# Reading a nanobody interface against a tail fiber assembly protein

The target is a tail fiber assembly protein from Serratia, possibly one domain of it.

Target sequence: MIMKNLKNLKQYTPNEPALGTTVAYLRDEGGNDWYESQKDFSADTVKVAYDADGIIWAVARDVSMLWPINLSVAEVSEKSAPRKLSDTGTWVFNDEKIIPRTYTKEEYKAQAQAQKELLLDEANKKPRLGKLN

Starting nanobody, the first baseline: QVQLQESGGGLVQAGGSLRLSCAVSGSSFIIRQMDWYRQAPGKQRELVASLPSYGSTNYADSVKGRFTITRDNAKNTVYLQMNSLKPEDTAVYYCHAIVRESDDPYVPHLYWGQGTQVTVSS

Backbone model:
Amino acid sequence: MIMKNLKNLKQYTPNEPALGTTVAYLRDEGGNDWYESQKDFSADTVKVAYDADGIIWAVARDVSMLWPINLSVAEVSEKSAPRKLSDTGTWVFNDEKIIPRTYTKEEYKAQAQAQKELLLDEANKKPRLGKLN
Amino acid sequence: QVQLQESGGGLVQAGGSLRLSCAVSGSSFIIRQMDWYRQAPGKQRELVASLPSYGSTNYADSVKGRFTITRDNAKNTVYLQMNSLKPEDTAVYYCHAIVRESDDPYVPHLYWGQGTQVTVSS
């Protein structure tokens, strides 16, 4: 079975809108319509919508539940989907696999600095004068 | 049936700020995407900001860093905070929504507001 992977879906207006003029339409970079392309996905797979960096922002078993504007959509077998897969920006779709997101040194430094600033802000926010404790 | 109601437009001097609001009302709907478009006289309607249910927000290059789109899910309301306004931002601003309704759960539909005028004087 060939796993479907639709790249870079963008909103468009079809010349002859098969579902009517009040419907929103998407097409991939090859010009394939989103609604027609949904028929090519397997019912038993997990679908992920991912951005240009591969970061997954949506997960569904029913592909019609996705609205993947400015994203790509891929399917993986249920066995290939990690048990902790989520749509919280911590997973990446890369070359037919779903793997944990890794961060650059700059991103790790920024995260550590932001957490340090948050902890310092909380420590300084409402100091209490000790008494009984 | 879904209705969109814009508010917050008006006249402002260059460098000023405005906050547009768009409230969505109706029964049995799920908002898939909220957008702001604008149309200046003699020009085509252009996307200003887009807020899908998931994924990144998107902005027109001409407004990046000055405009911010946000959403209050409890009120089904989207906002456009417009800072550092320029005369070139003068346009009718339209709220736009892509909505999944219970009557047609597989195919989201487009809805437009009537528009609100923003005028930026120099």

Nanobody residues are numbered sequentially along this chain. The structures and the binding outcomes below are all computed; no measured affinity supports them.

## CDR2 and the end of CDR3

What happens when Y54, in the nanobody's CDR2, becomes an acid in the edit Y54D?

Prediction: Y54D is predicted to diminish binding greatly, so the starting design stays the baseline. Y54 lies against target W57, A58, W67 and L71, and its side chain makes an H-bond to the backbone of W67. D54 keeps that H-bond and its contacts with A58 and W67, but loses W57 and L71. Elsewhere, binder R100 loses its contact with target M65. A likely reason is that a small, charged side chain covers this largely greasy patch less well than an aromatic ring.

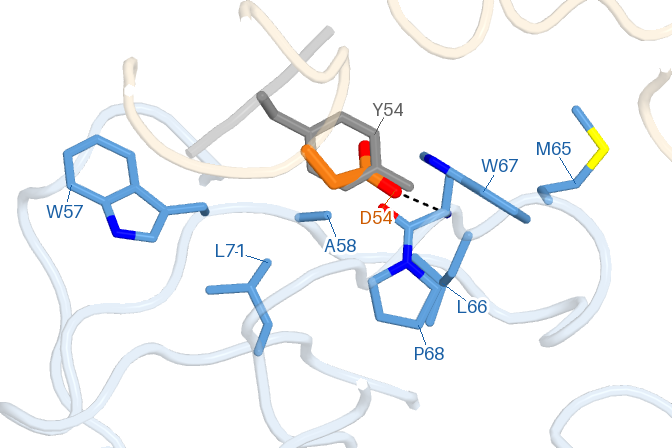
Close-up of Y54D, with the old side chain in gray, the new one in orange and target residues including W57, W67 and L71 in blue. Throughout, dashed lines are the polar contacts of just the one model drawn; some don't hold up in repeat predictions, and the text doesn't count them.

Also in CDR2, N58 can be lengthened by one carbon while keeping its amide. What does N58Q do?

Prediction: N58Q is expected to help, a plain gain, and it is carried forward into the baseline. The contacts do not explain why. N58 only grazes target N70, and Q58 does the same. The longer side chain may have more reach, but the model shows no new contact here to confirm it.

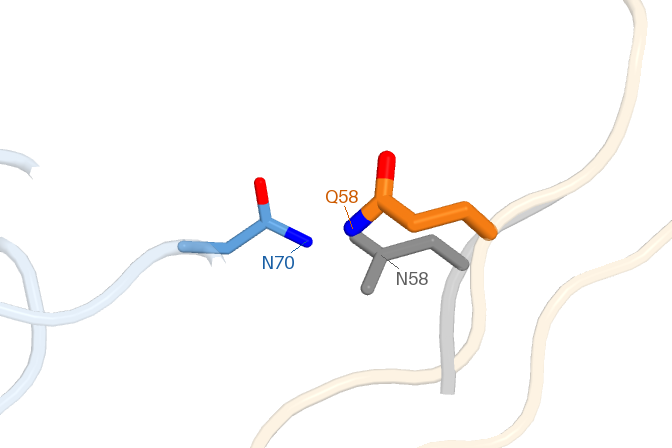
Close-up of N58Q beside target N70.

Near the end of CDR3, how does the interface respond when L110 takes on a negative charge, as in L110E?

Prediction: a large predicted loss, and the baseline keeps L110. In the baseline, L110 lies against target T22, V23 and A24, and its backbone pairs with the backbone of T22 through an H-bond. The variant is modelled in a different pose, where those contacts are gone and E110 sits near target D121, which is also negative. Exchanging a greasy side chain for a charged one probably removes the reason for this residue to sit against V23 and A24.

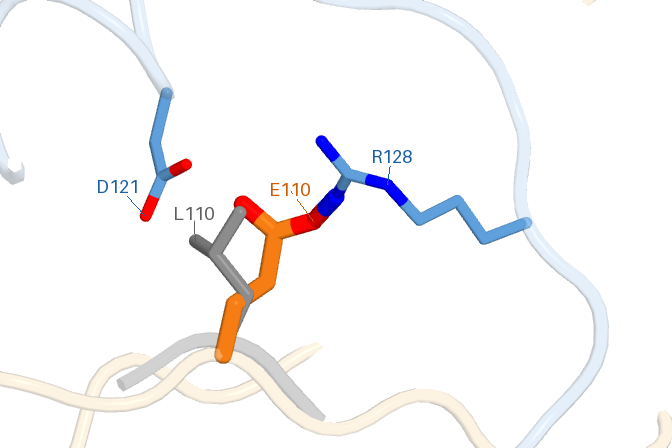
Close-up of L110E, with the old binder laid onto the new pose and target D121 and R128 drawn.

Back at position 54, Y54W swaps one aromatic residue for a larger one. Is aromaticity enough?

Prediction: Y54W is predicted to be harmful, a plain loss, and Y54 stays. W54 still rests against target W57, A58 and W67, but it gives up L71 and the H-bond to the backbone of W67. Taken with Y54D, which keeps the H-bond but loses part of the greasy contact, this suggests that tyrosine is useful for doing both jobs at once.

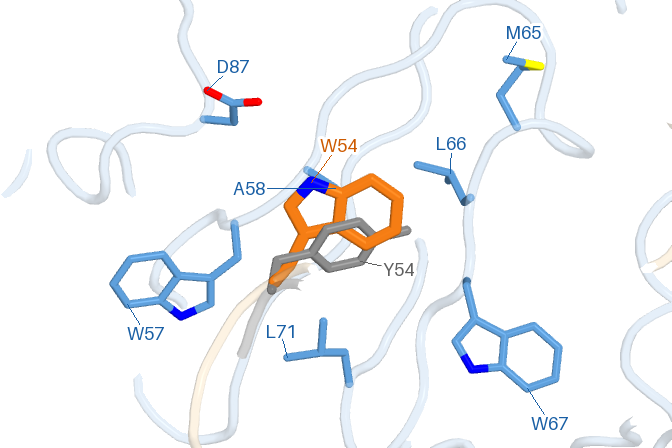
Close-up of Y54W, with target residues including W57, W67 and L71 drawn.

And if L110 becomes a residue that is still nonpolar but has a rigid backbone, as in L110P?

Prediction: L110P is expected to hurt binding badly, and the baseline is unchanged. The variant's placement on the target is too uncertain for its contacts to be read. What is at stake is the baseline's L110 contact with T22, V23 and A24, along with the backbone pairing to T22. Proline has no backbone N-H and restricts the chain, which may disturb that pairing, though the model cannot confirm it.

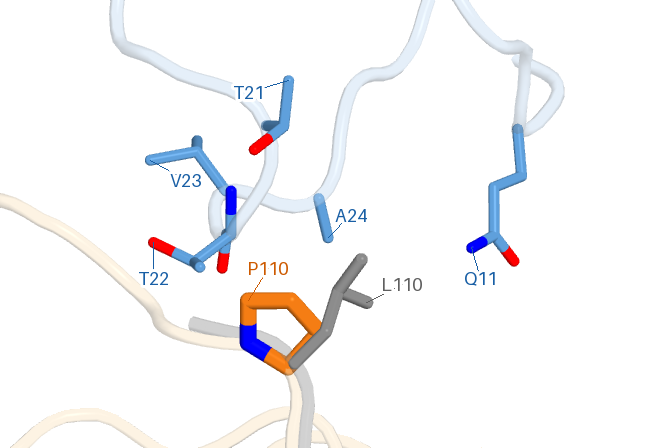
Close-up of L110P, with the variant laid onto the earlier design's pose and target Q11 and T21 to A24 drawn.

## H109 at target T22, and G55 beside Y54

H109 is the CDR3 residue just before L110. What does H109Y, a larger aromatic side chain, do there?

Prediction: binding is predicted to diminish plainly, so H109 remains. The histidine side chain makes H-bonds to both the side chain and the backbone of target T22, and also lies against that residue. Y109 touches T22 and adds V23, but makes neither H-bond. The likely lesson is that added ring surface does not make up for the lost polar contacts.

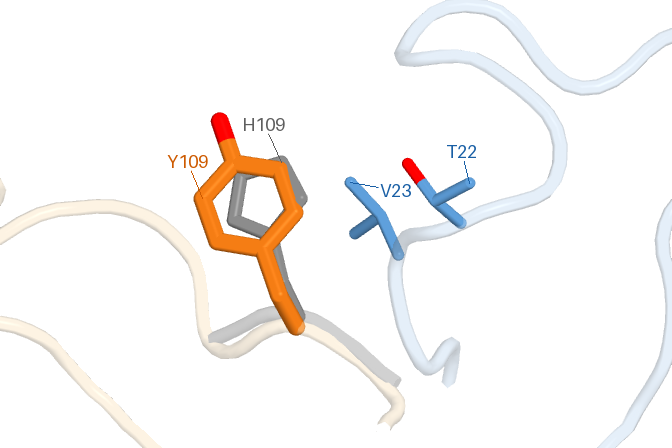
Close-up of H109Y, with target T22 and V23 drawn.

In CDR2, G55 has no side chain at all. What does a single methyl group do in G55A?

Prediction: G55A is predicted to be harmful, a plain loss, and the glycine stays. The contacts do not account for this. G55 only skims target W57, whereas A55 lies against L71, and neighboring Y54 gains a contact with L66. The variant thus has more modelled contact yet a worse predicted outcome. Alanine gives the backbone less freedom than glycine, which could matter, but nothing in the contacts shows it.

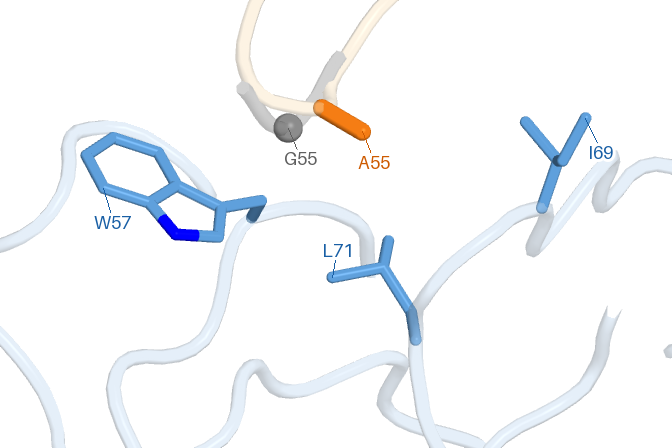
Close-up of G55A, with target W57, I69 and L71 drawn.

Position 109 can also be made purely greasy. How does H109L fare?

Prediction: a plain predicted loss, and the baseline keeps its histidine. L109 moves its contact to target V23 and gives up everything H109 has at T22, including both H-bonds. Leucine's side chain cannot form H-bonds, so this fits the idea that the polar contacts at T22 matter.

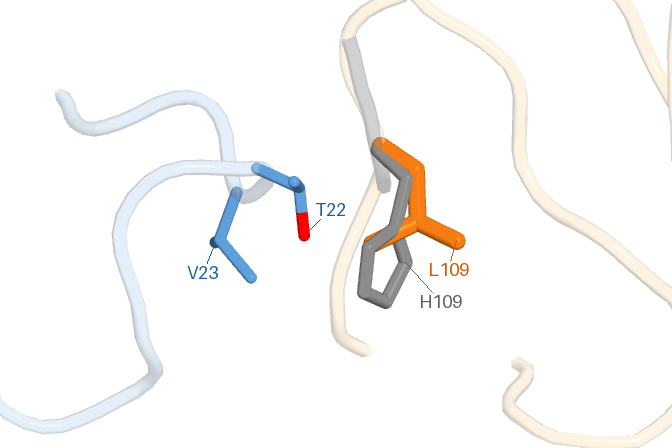
Close-up of H109L, with target T22 and V23 drawn.

What if the replacement is long, polar and positively charged, as in H109R?

Prediction: H109R is expected to hurt, again plainly, and H109 stays. R109 retains an H-bond to the T22 side chain and gains contact with V23, but loses the H-bond to the T22 backbone and the close contact with T22. Binder V107 also drops its contact with target Y35. All three replacements at 109 lose the H-bond to the T22 backbone, so that is the most consistent explanation, although other contacts change too.

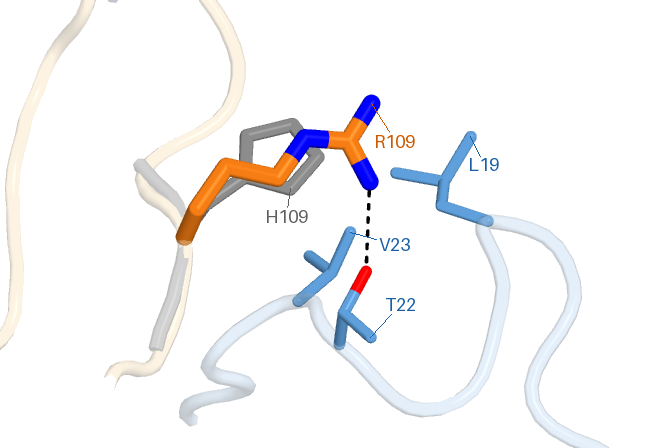
Close-up of H109R, with target L19, T22 and V23 drawn.

## Q33, Y106 and P52 around the polar and greasy edges

Q33 sits in CDR1. What does Q33A, which trims it to a methyl group, do?

Prediction: Q33A is predicted to diminish binding plainly, and the glutamine is kept. Q33 makes H-bonds to target Q11 and W67 and lies against I69. A33 has no lasting contact with the target. Two neighbors lose contacts as well: P52 with I69, and L110 with T22. Alanine is probably too short and too nonpolar to replace what the amide provides.

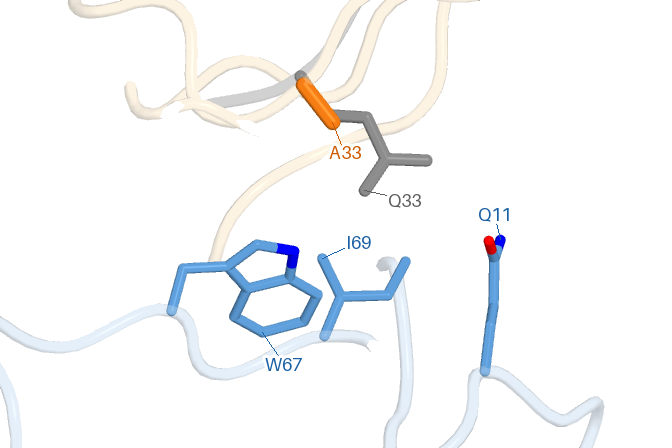
Close-up of Q33A, with target Q11, W67 and I69 drawn.

In CDR3, Y106H exchanges a large phenol for a smaller, polar ring. What follows?

Prediction: Y106H is predicted to boost binding, a plain gain, and H106 joins Q58 in the baseline. Y106 makes only glancing contact with target Y35 and S64. H106 lies closer against S64 and makes an H-bond to it. The gain plausibly comes from matching a polar side chain to a polar target residue.

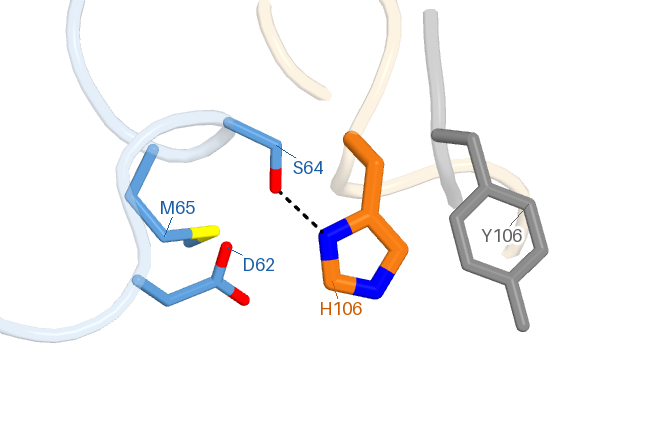
Close-up of Y106H, with target D62, S64 and M65 drawn.

P52, in CDR2, is compact and nonpolar. Does P52A, smaller but still nonpolar, serve as well?

Prediction: P52A is predicted to be harmful, a plain loss, so P52 stays. The proline lies against target I69, while A52 just brushes it. The simplest inference is size: alanine offers less nonpolar surface to I69.

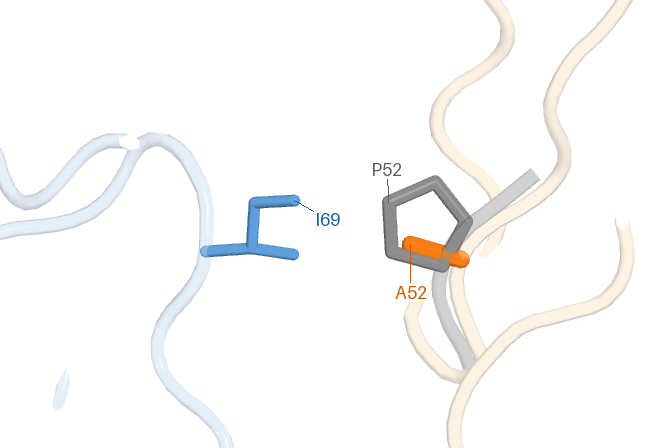
Close-up of P52A beside target I69.

## R32, R100 and I98 near M65 and W67

What happens when R32, in CDR1, gives up its charge and becomes greasy in R32L?

Prediction: R32L is predicted to be helpful, a plain gain, and L32 enters the baseline. R32 makes an H-bond to the backbone of target M65 and lies against W67. L32 keeps only the W67 contact. Meanwhile, R100 picks up an H-bond to the backbone of M65, and Q58 now rests against N70. A nonpolar side chain probably suits W67 well, and the neighbors' new contacts may offset the lost H-bond.

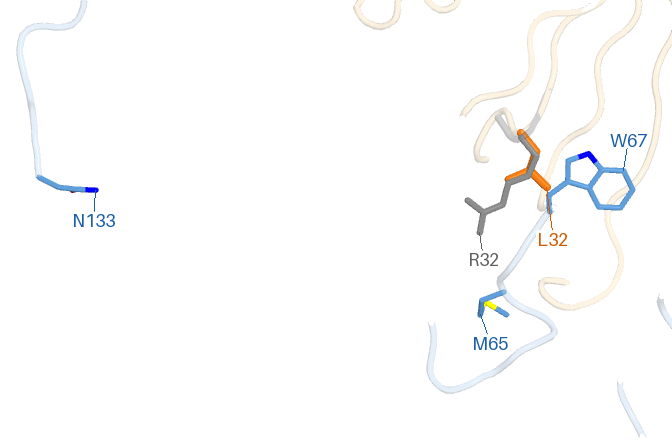
Close-up of R32L, with target M65, W67 and N133 drawn.

R100, in CDR3, is long and positively charged. Can an uncharged aromatic residue take its place in R100Y?

Prediction: a plain predicted loss, and the baseline retains R100. The arginine lies against target M65 and makes an H-bond to its backbone. Y100 makes an H-bond to the backbone of S64 instead and loses both contacts with M65. The variant trades one H-bond for another, so the missing contact with M65 may be what counts.

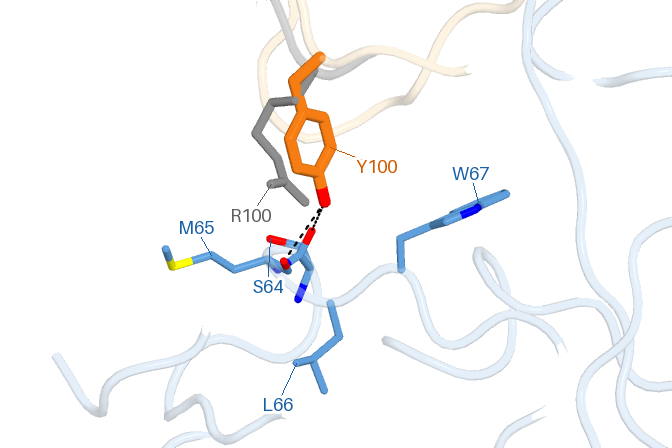
Close-up of R100Y, with target S64, M65, L66 and W67 drawn.

Finally, I98 begins this stretch of CDR3 contacts. What does a negative charge do there, in I98E?

Prediction: I98E is expected to hurt binding greatly, and I98 stays. The isoleucine lies against target A24 and W67. E98 has no lasting contact, the modelled pose shifts, and Q33 loses its H-bonds to Q11 and W67 and its contact with I69. A charged side chain is likely a poor fit for this nonpolar spot.

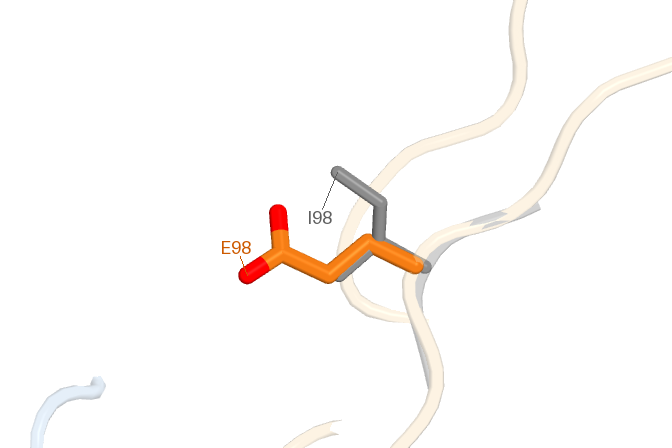
Close-up of I98E, with the old binder laid onto the new pose and no target residue close enough to be drawn.

## The resulting interface

The best design carries N58Q, Y106H and R32L together, and is predicted to bind far better than the start.

Final nanobody sequence: QVQLQESGGGLVQAGGSLRLSCAVSGSSFIILQMDWYRQAPGKQRELVASLPSYGSTQYADSVKGRFTITRDNAKNTVYLQMNSLKPEDTAVYYCHAIVRESDDPHVPHLYWGQGTQVTVSS

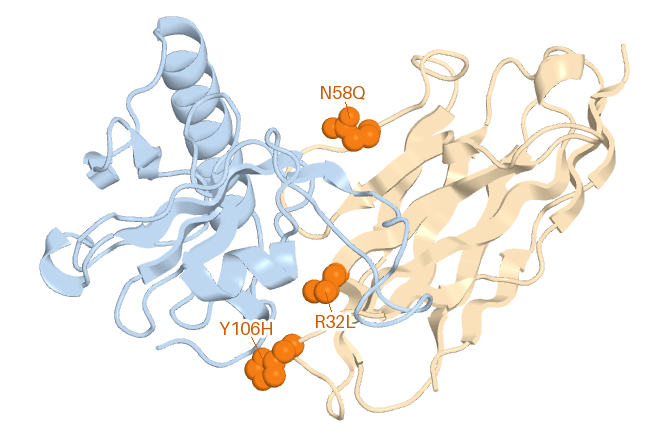
The whole final complex, with the target in pale blue, the binder in pale orange and the side chains that differ from the start as orange spheres.

## What this target wants from a binder

The predictions favor a greasy core with well-placed polar contacts around it. Y54 is central: it needs an aromatic ring that also makes an H-bond to the backbone of target W67. I98 and L110 call for nonpolar side chains against A24 and its neighbors, and P52 for enough nonpolar bulk to cover I69. At position 32, leucine against W67 is favored over arginine.

The polar positions are just as specific. Q33 suits Q11 and W67, H109 suits T22, and H106 suits S64. R100 is favored over tyrosine beside M65. Q58 is favored over asparagine and G55 over alanine, but the contacts at these two positions do not say why.

Above all, the predictions advise against acids at positions 54, 98 and 110, where each one tried brings a large predicted loss, and against proline at 110. They also caution against counting contacts alone: G55A gains some and is still predicted to be worse.